Mutating an antibody against a Rieske domain

A tryptophan, flanked by acidic side chains, stood out in the binding site on this Rieske domain-containing protein from Actinomycetes. The binder was an antibody Fv, numbered sequentially along each chain. All structures and outcomes here were computed, not measured, and real binding may differ.

Target: MSALPGPGIEPVKGRTWHRAGPLDRIPQDEGLVLGTVPRTSVFNCDGEVLCIDDTCTHEDYSLAEGWVEGCVVECTLHLAKFNLKTGAPVSPPATRAVATHPVATVGGDVYVALPVSYLVKSDLMKENSDGLA

Starting antibody: VH: EVQLVESGGGLVQPGGSLRLSCAASGFTITDVFMHWVRQAPGKGLEWVGLIYPKYSVTIYDPKFQDRATISADNSKNTAYLQMNSLRAEDTAVYYCARLDPKSKDYWGQGTLVTVSS VL: DIQMTQSPSSLSASVGDRVTITCRASRDLRKYINWYQQKPGKAPKVLIYYADSLGEGVPSRFSGSGSGTDYTLTISSLQPEDFATYYCLQLRRAQRTFGQGTKVEIK

Structure prediction before any mutation:
Amino acid sequence: MSALPGPGIEPVKGRTWHRAGPLDRIPQDEGLVLGTVPRTSVFNCDGEVLCIDDTCTHEDYSLAEGWVEGCVVECTLHLAKFNLKTGAPVSPPATRAVATHPVATVGGDVYVALPVSYLVKSDLMKENSDGLA
Amino acid sequence: EVQLVESGGGLVQPGGSLRLSCAASGFTITDVFMHWVRQAPGKGLEWVGLIYPKYSVTIYDPKFQDRATISADNSKNTAYLQMNSLRAEDTAVYYCARLDPKSKDYWGQGTLVTVSS
Amino acid sequence: DIQMTQSPSSLSASVGDRVTITCRASRDLRKYINWYQQKPGKAPKVLIYYADSLGEGVPSRFSGSGSGTDYTLTISSLQPEDFATYYCLQLRRAQRTFGQGTKVEIK
Repeated sequence: MSALPGPGIEPVKGRTWHRAGPLDRIPQDEGLVLGTVPRTSVFNCDGEVLCIDDTCTHEDYSLAEGWVEGCVVECTLHLAKFNLKTGAPVSPPATRAVATHPVATVGGDVYVALPVSYLVKSDLMKENSDGLA
Repeated sequence: EVQLVESGGGLVQPGGSLRLSCAASGFTITDVFMHWVRQAPGKGLEWVGLIYPKYSVTIYDPKFQDRATISADNSKNTAYLQMNSLRAEDTAVYYCARLDPKSKDYWGQGTLVTVSS
Repeated sequence: DIQMTQSPSSLSASVGDRVTITCRASRDLRKYINWYQQKPGKAPKVLIYYADSLGEGVPSRFSGSGSGTDYTLTISSLQPEDFATYYCLQLRRAQRTFGQGTKVEIK
């Protein structure tokens, strides 16, 4: 059994909490890719940390590289826009939501609750050269 | 082979309108972003706007927002630029293009619009 | 919007010279920048896409580099056919922005 990150953080059915890294590593105007499969990313939206699947549902592209304005991310290749809080498409060409994942911040560290089916690297905020290590 | 062919240029009086066409061949415009770019004589390239034809999603440079309309007819595989309230500074060669951040660009050869009394 | 400042506005160089042209963006482009060559009376032609990838059929004397807000186009050995105007274009967001252009004149 995985220990919970701290008081007031509850287990989430079908998910495991993982320490993603320091809150201050997350850029204000773009996402930070986490070392997971499927790929996920975190965003800092006005002090709230949000986690989504990183692959644009319109086309296979990294949303962490997208243009962030407010709590909306725009996929650079195809103008697909997603609400970061809900994962919902804002408008066409995006028509399917991206998955969101619960986030907790404890002592300046970010934790994410990922489905048990996700493969998770031991240091989530380290850049990955070839995949999970 | 991919080709883009602009048409509809010519002489227009100040205060008039233009409607330019961009006929595409070698690909279907429905699922790609079609861009309009212009260039006044002796000046640099200036982005006007884009359309994603499948959903008629348009984005414009703010300086054109109030008087430009980009549209498409998917059955004719053709994109359009309408501009109203033309002024002398709108004299330019108008290009249509496919612009991609990680792949090939395609440009038409342009059509000249001259705004003169 | 993202502002693009291209420099120099013009330059003169001799055949064989190394030429550099720079673009500075008001925001991080994450390498979403293309470089174009335009000869008089012709449509622009992509030279470099995604900051440093050579366009199809483009001679290897052209190269791109940079990151963040600062990007460079280099011509390692200028040839007579390289007389042209060069533009950068940011593609980081849907609202595209061209640099002002750099006219390269061959002495």

The light chain faced the target's Trp67 and its acidic neighbours, while the heavy chain met loops carrying Leu79, Pro92 and Pro93. Each mutant was compared with the parent sequence, meaning the best design up to that point.

The first mutant changed light arginine 30 to serine. The arginine had lain against target Glu30 and Glu65, forming a salt bridge with Glu30. In the prediction, this mutant seemed to bind less strongly than the parent sequence. It could not be placed reliably, perhaps because a short, neutral side chain offered this acidic patch little.

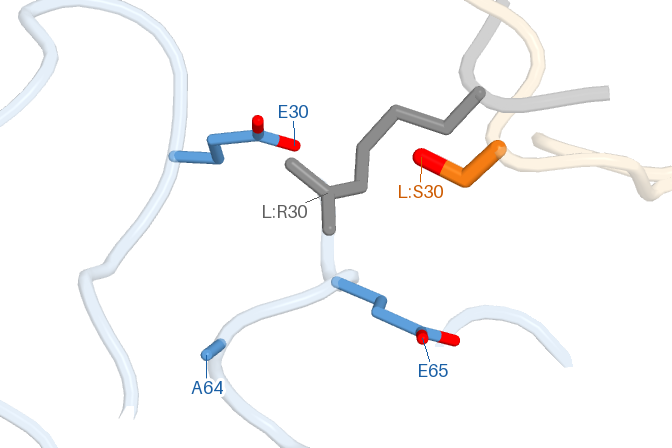
Light arginine 30 to serine near target Glu30 and Glu65, with the old side chain gray, the new one orange and target residues blue. Dashes in these pictures mark polar contacts in a single prediction; a bond that most other predictions lack is treated as absent in the text.

Light arginine 27, which paired with target Asp29 and rested on Trp67, was changed to isoleucine. Predicted binding diminished, and no dependable pose emerged. Isoleucine can cover an aromatic ring but cannot complement aspartate, so the missing charge probably mattered.

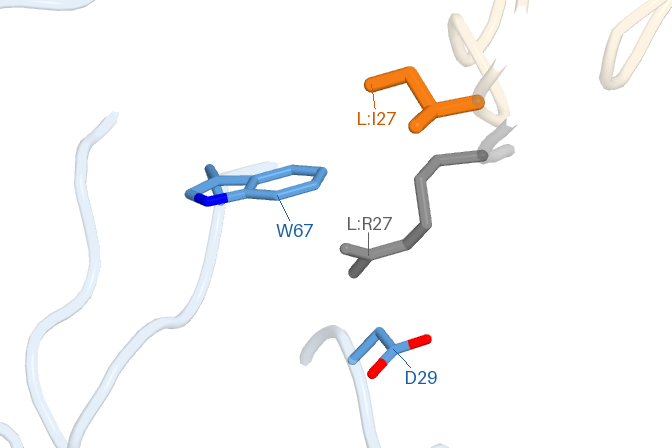
Light arginine 27 to isoleucine near target Asp29 and Trp67.

Next came light arginine 92 to histidine. This arginine had formed a salt bridge with target Glu30, hydrogen-bonded to the backbone of Glu65 and Gly66, and touched Trp67. With histidine present, the modelled hold loosened greatly and the pose became uncertain. Shorter and mostly neutral, histidine likely could not sustain that network.

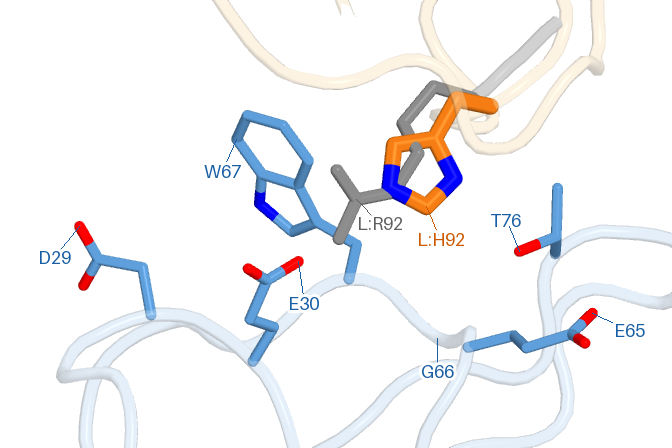
Light arginine 92 to histidine near target Glu30, Glu65, Gly66 and Trp67.

Light aspartate 28, whose negative charge sat close to target Glu30, was changed to histidine. Predicted affinity increased, and this mutant became the parent sequence. Histidine lay against Glu30 and hydrogen-bonded to it, apparently replacing repulsion with attraction.

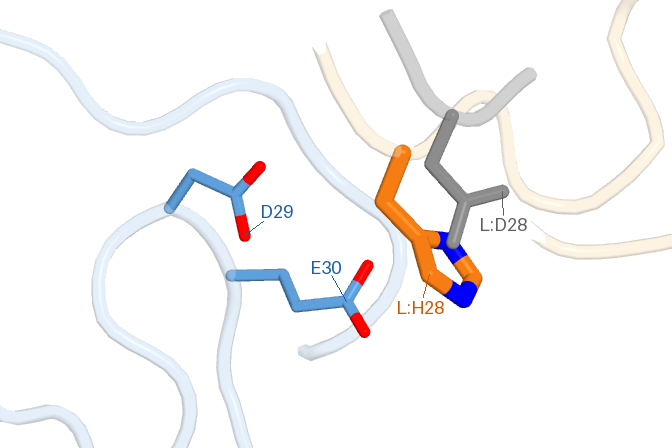
Light aspartate 28 to histidine near target Asp29 and Glu30.

One mutant combined heavy tyrosine 55 to leucine, heavy proline 101 to serine and light arginine 93 to glutamine. On the target, the tyrosine had touched Pro92 and Pro93, the proline Leu77, and the arginine Trp67 and its salt-bridge partner Glu69. Grafting these onto the parent sequence greatly loosened the computed grip. No trustworthy pose resulted, and lost packing or lost charge could have been responsible.

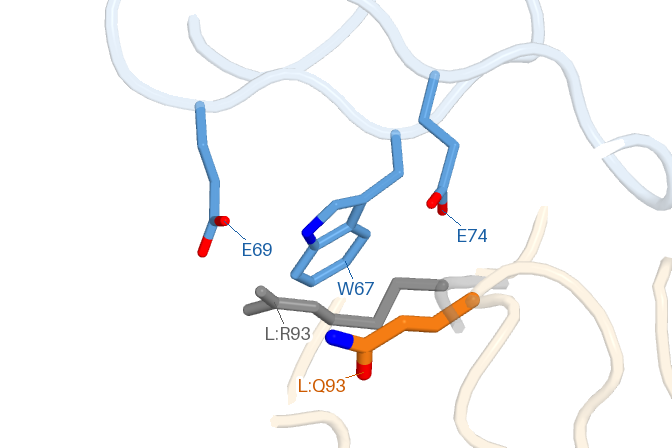
Light arginine 93 to glutamine near target Trp67, Glu69 and Glu74.

Another changed light arginine 30 to proline, light arginine 92 to serine and light arginine 93 to glutamate. The old residues had formed salt bridges with target Glu30 or Glu69, and the latter two touched Trp67. Together the mutations made predicted binding far weaker, leaving the pose unresolved. Stripping positive charge and adding negative charge probably suited this acidic surface badly.

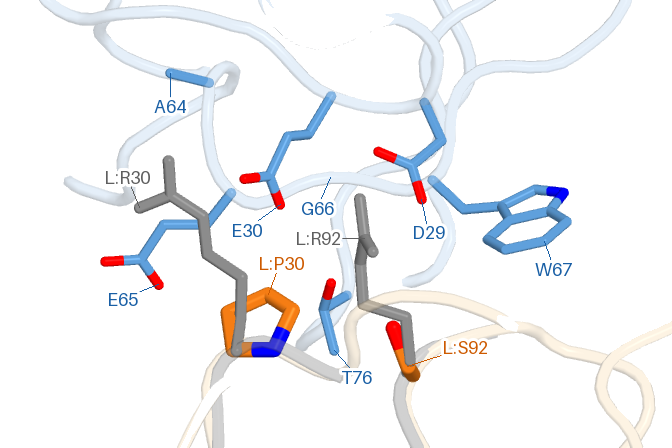
Light arginine 92 to serine and arginine 30 to proline, laid onto the earlier design's pose near target Glu30, Glu65 and Trp67.

Heavy proline 101 to leucine was then combined with light arginine 27 to glutamate and light leucine 91 to glycine. The proline had contacted target Leu77, the arginine Asp29 and Trp67, and the leucine only grazed Thr76. The modelled mutant seemed to bind far less strongly and had no reliable placement. Repulsion between glutamate and Asp29 was plausible, though the mutations could not be judged separately.

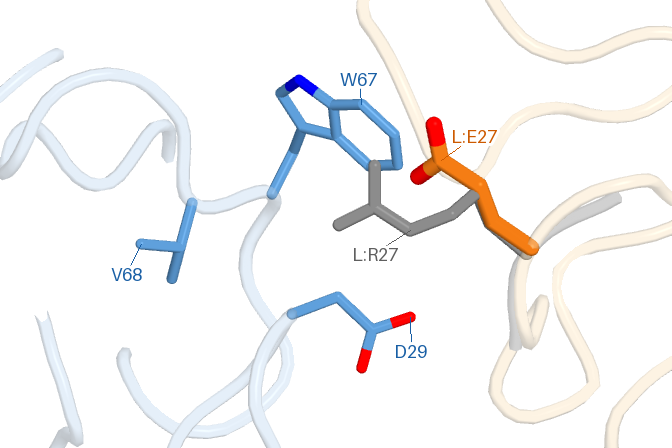
Light arginine 27 to glutamate, laid onto the earlier design's pose near target Asp29 and Trp67.

Heavy tyrosine 55, resting on target Pro92 and Pro93, was changed to tryptophan. Computed binding diminished. The tryptophan touched only Pro93, suggesting that the larger ring sat less well among its existing neighbours.

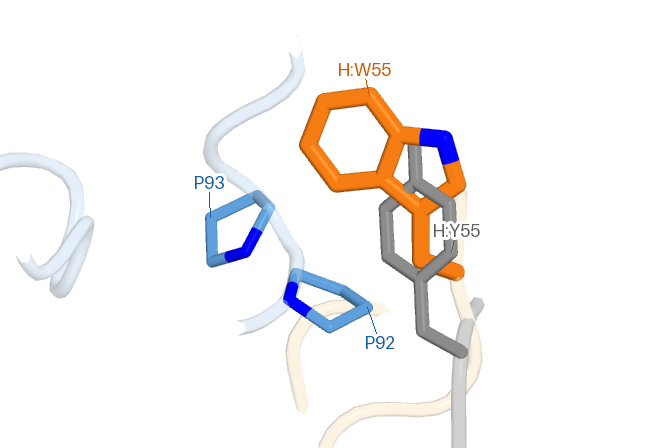
Heavy tyrosine 55 to tryptophan near target Pro92 and Pro93.

Light arginine 30, in contact with target Glu30 and Glu65, was changed to lysine. With lysine present, the predicted hold stayed about the same, and the parent sequence was retained. Lysine lost Glu65 but kept the salt bridge to Glu30, so its positive charge apparently sufficed.

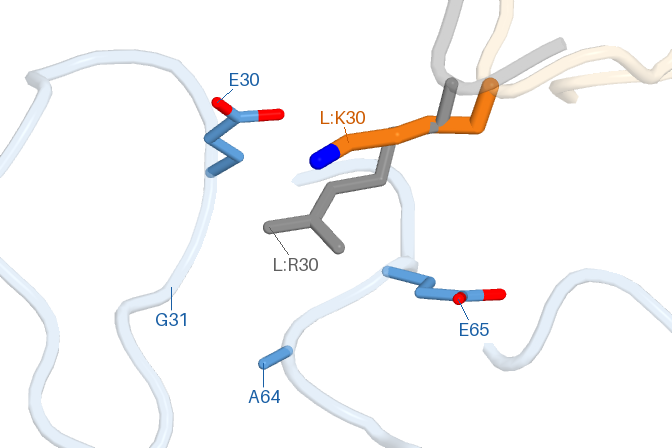
Light arginine 30 to lysine near target Glu30 and Glu65.

A heavy-chain mutant combined phenylalanine 33 to leucine, tyrosine 52 to leucine and tyrosine 55 to tryptophan. On the target, these residues had respectively covered His78 and Leu79, brushed Pro93, and rested on Pro92 and Pro93. Predicted affinity increased, making this the parent sequence. Heavy Leu33 touched Leu79, heavy Leu52 settled on Pro93, and heavy Trp55 reached both prolines, although light Arg92 lost a backbone hydrogen bond to target Thr76. Since tryptophan alone had fared worse, the smaller leucines may have made room for it.

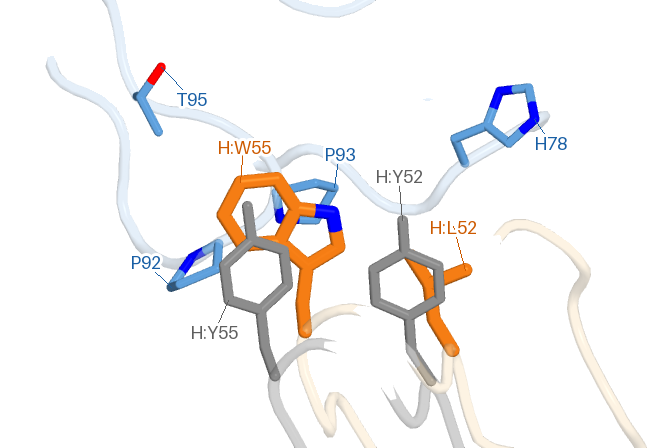
Heavy tyrosine 55 to tryptophan and tyrosine 52 to leucine near target His78, Pro92 and Pro93.

Light arginine 30 to lysine was tried again. Here the arginine had paired with target Glu30, touched Glu65 and hydrogen-bonded to the backbone of Gly31. Grafting lysine onto this parent sequence improved the modelled grip, and it was carried forward. Lysine contacted only target Leu132, which did not explain the gain. The same mutation had evidently fared differently in a different background.

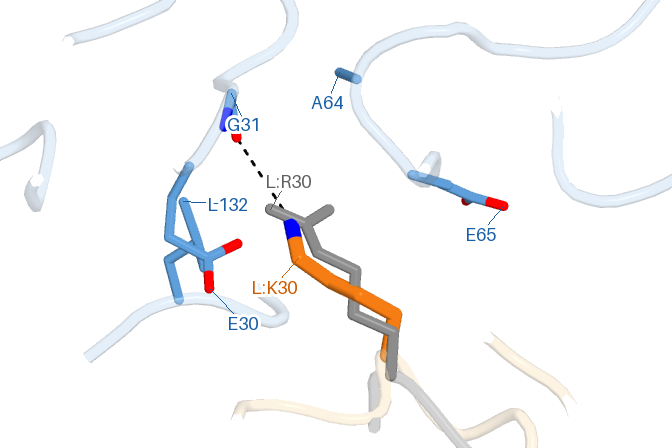
Light arginine 30 to lysine near target Glu30, Gly31, Glu65 and Leu132.

Light alanine 94, touching target Leu79, was changed to glycine. This made predicted binding stronger, and the mutation was kept. The glycine backbone hydrogen-bonded to target Glu74, as the alanine's had in the starting antibody, and heavy Leu52 gained contact with target His78. Removing the methyl group may have let the loop settle more comfortably.

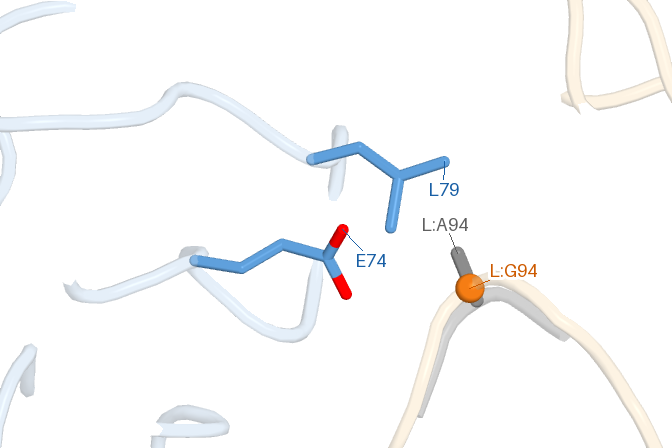
Light alanine 94 to glycine near target Glu74 and Leu79.

Heavy lysine 102, which only skimmed target Tyr61, was changed to leucine. The computed mutant seemed to bind about as strongly as the parent sequence and was not adopted. Leucine lay against target Tyr61 and Leu77, but this extra packing apparently added little.

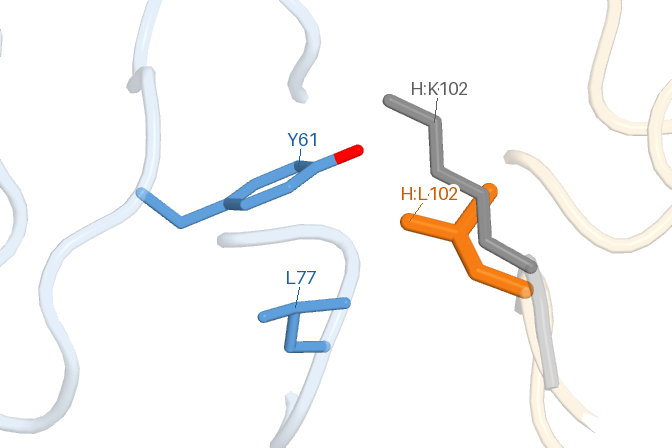
Heavy lysine 102 to leucine near target Tyr61 and Leu77.

Heavy isoleucine 59, in slight contact with target Glu74 and Leu79, was changed to valine. Predicted binding was preserved, and the parent sequence stood. Valine still brushed Leu79, so the missing carbon had probably contributed little.

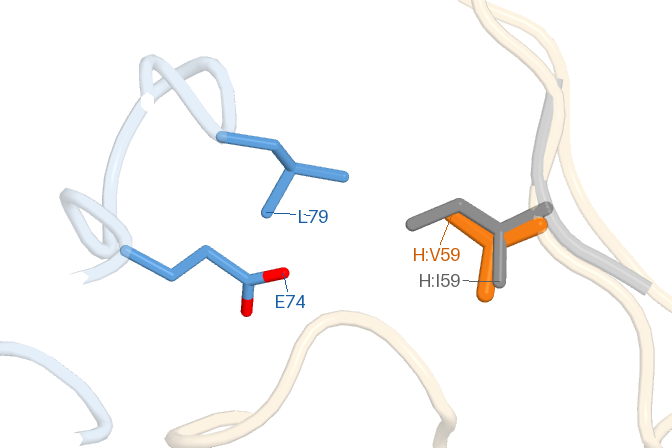
Heavy isoleucine 59 to valine near target Glu74 and Leu79.

Heavy leucine 50, which lay against target Leu79, was changed to valine. With valine present, the modelled hold was about the same, so leucine stayed. Valine made no lasting contact, but heavy Pro101 picked up target Leu77, possibly compensating.

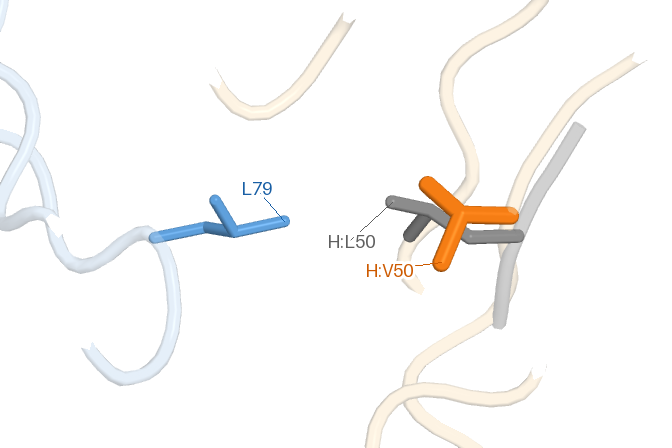
Heavy leucine 50 to valine near target Leu79.

Heavy valine 57, touching target Pro92, was changed to tyrosine. Predicted affinity increased, and the mutation was kept. Tyrosine lay against target Leu79, Ser91 and Pro92, hydrogen-bonding to Ser91 and the Leu79 backbone, while light Arg27 gained a hydrogen bond to the backbone of target Val68. A ring with a polar tip likely suited these partly hydrophobic loops.

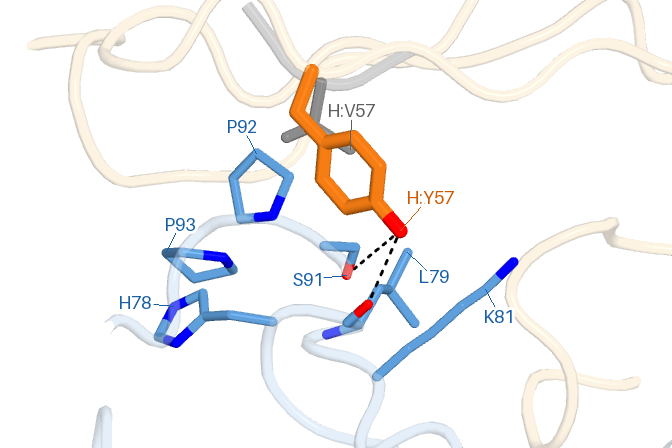
Heavy valine 57 to tyrosine near target Leu79, Ser91 and Pro92.

That mutant was the best overall, with a confidently modelled interface and far better predicted binding than the start. It carried heavy Leu33, Leu52, Trp55 and Tyr57, and light His28, Lys30 and Gly94.

Final antibody: VH: EVQLVESGGGLVQPGGSLRLSCAASGFTITDVLMHWVRQAPGKGLEWVGLILPKWSYTIYDPKFQDRATISADNSKNTAYLQMNSLRAEDTAVYYCARLDPKSKDYWGQGTLVTVSS VL: DIQMTQSPSSLSASVGDRVTITCRASRHLKKYINWYQQKPGKAPKVLIYYADSLGEGVPSRFSGSGSGTDYTLTISSLQPEDFATYYCLQLRRGQRTFGQGTKVEIK

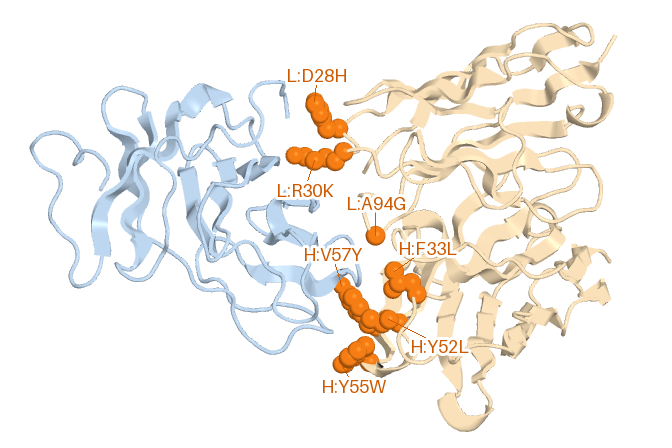
The final complex, with the target pale blue, the antibody pale orange and side chains that differ from the start as orange spheres.

The predictions favored a positively charged light chain against the target's acidic patch around Trp67: arginine at 27 and 92, lysine or arginine at 30, and histidine over aspartate at 28. Light Arg93 paired with target Glu69 and light Tyr32 hydrogen-bonded to target Tyr61 and Glu65, though neither was tested alone. Glycine was preferred at light 94, beside target Glu74.

Against target Leu79, Pro92 and Pro93, the predictions favored hydrophobic heavy-chain residues, with tyrosine at 57 adding hydrogen bonds, and tryptophan at 55 only in company with leucines at 33 and 52. Heavy 50, 59 and 102 tolerated the changes tried. The main things to avoid were removing positive charge from the light chain and placing acidic residues opposite the target's own.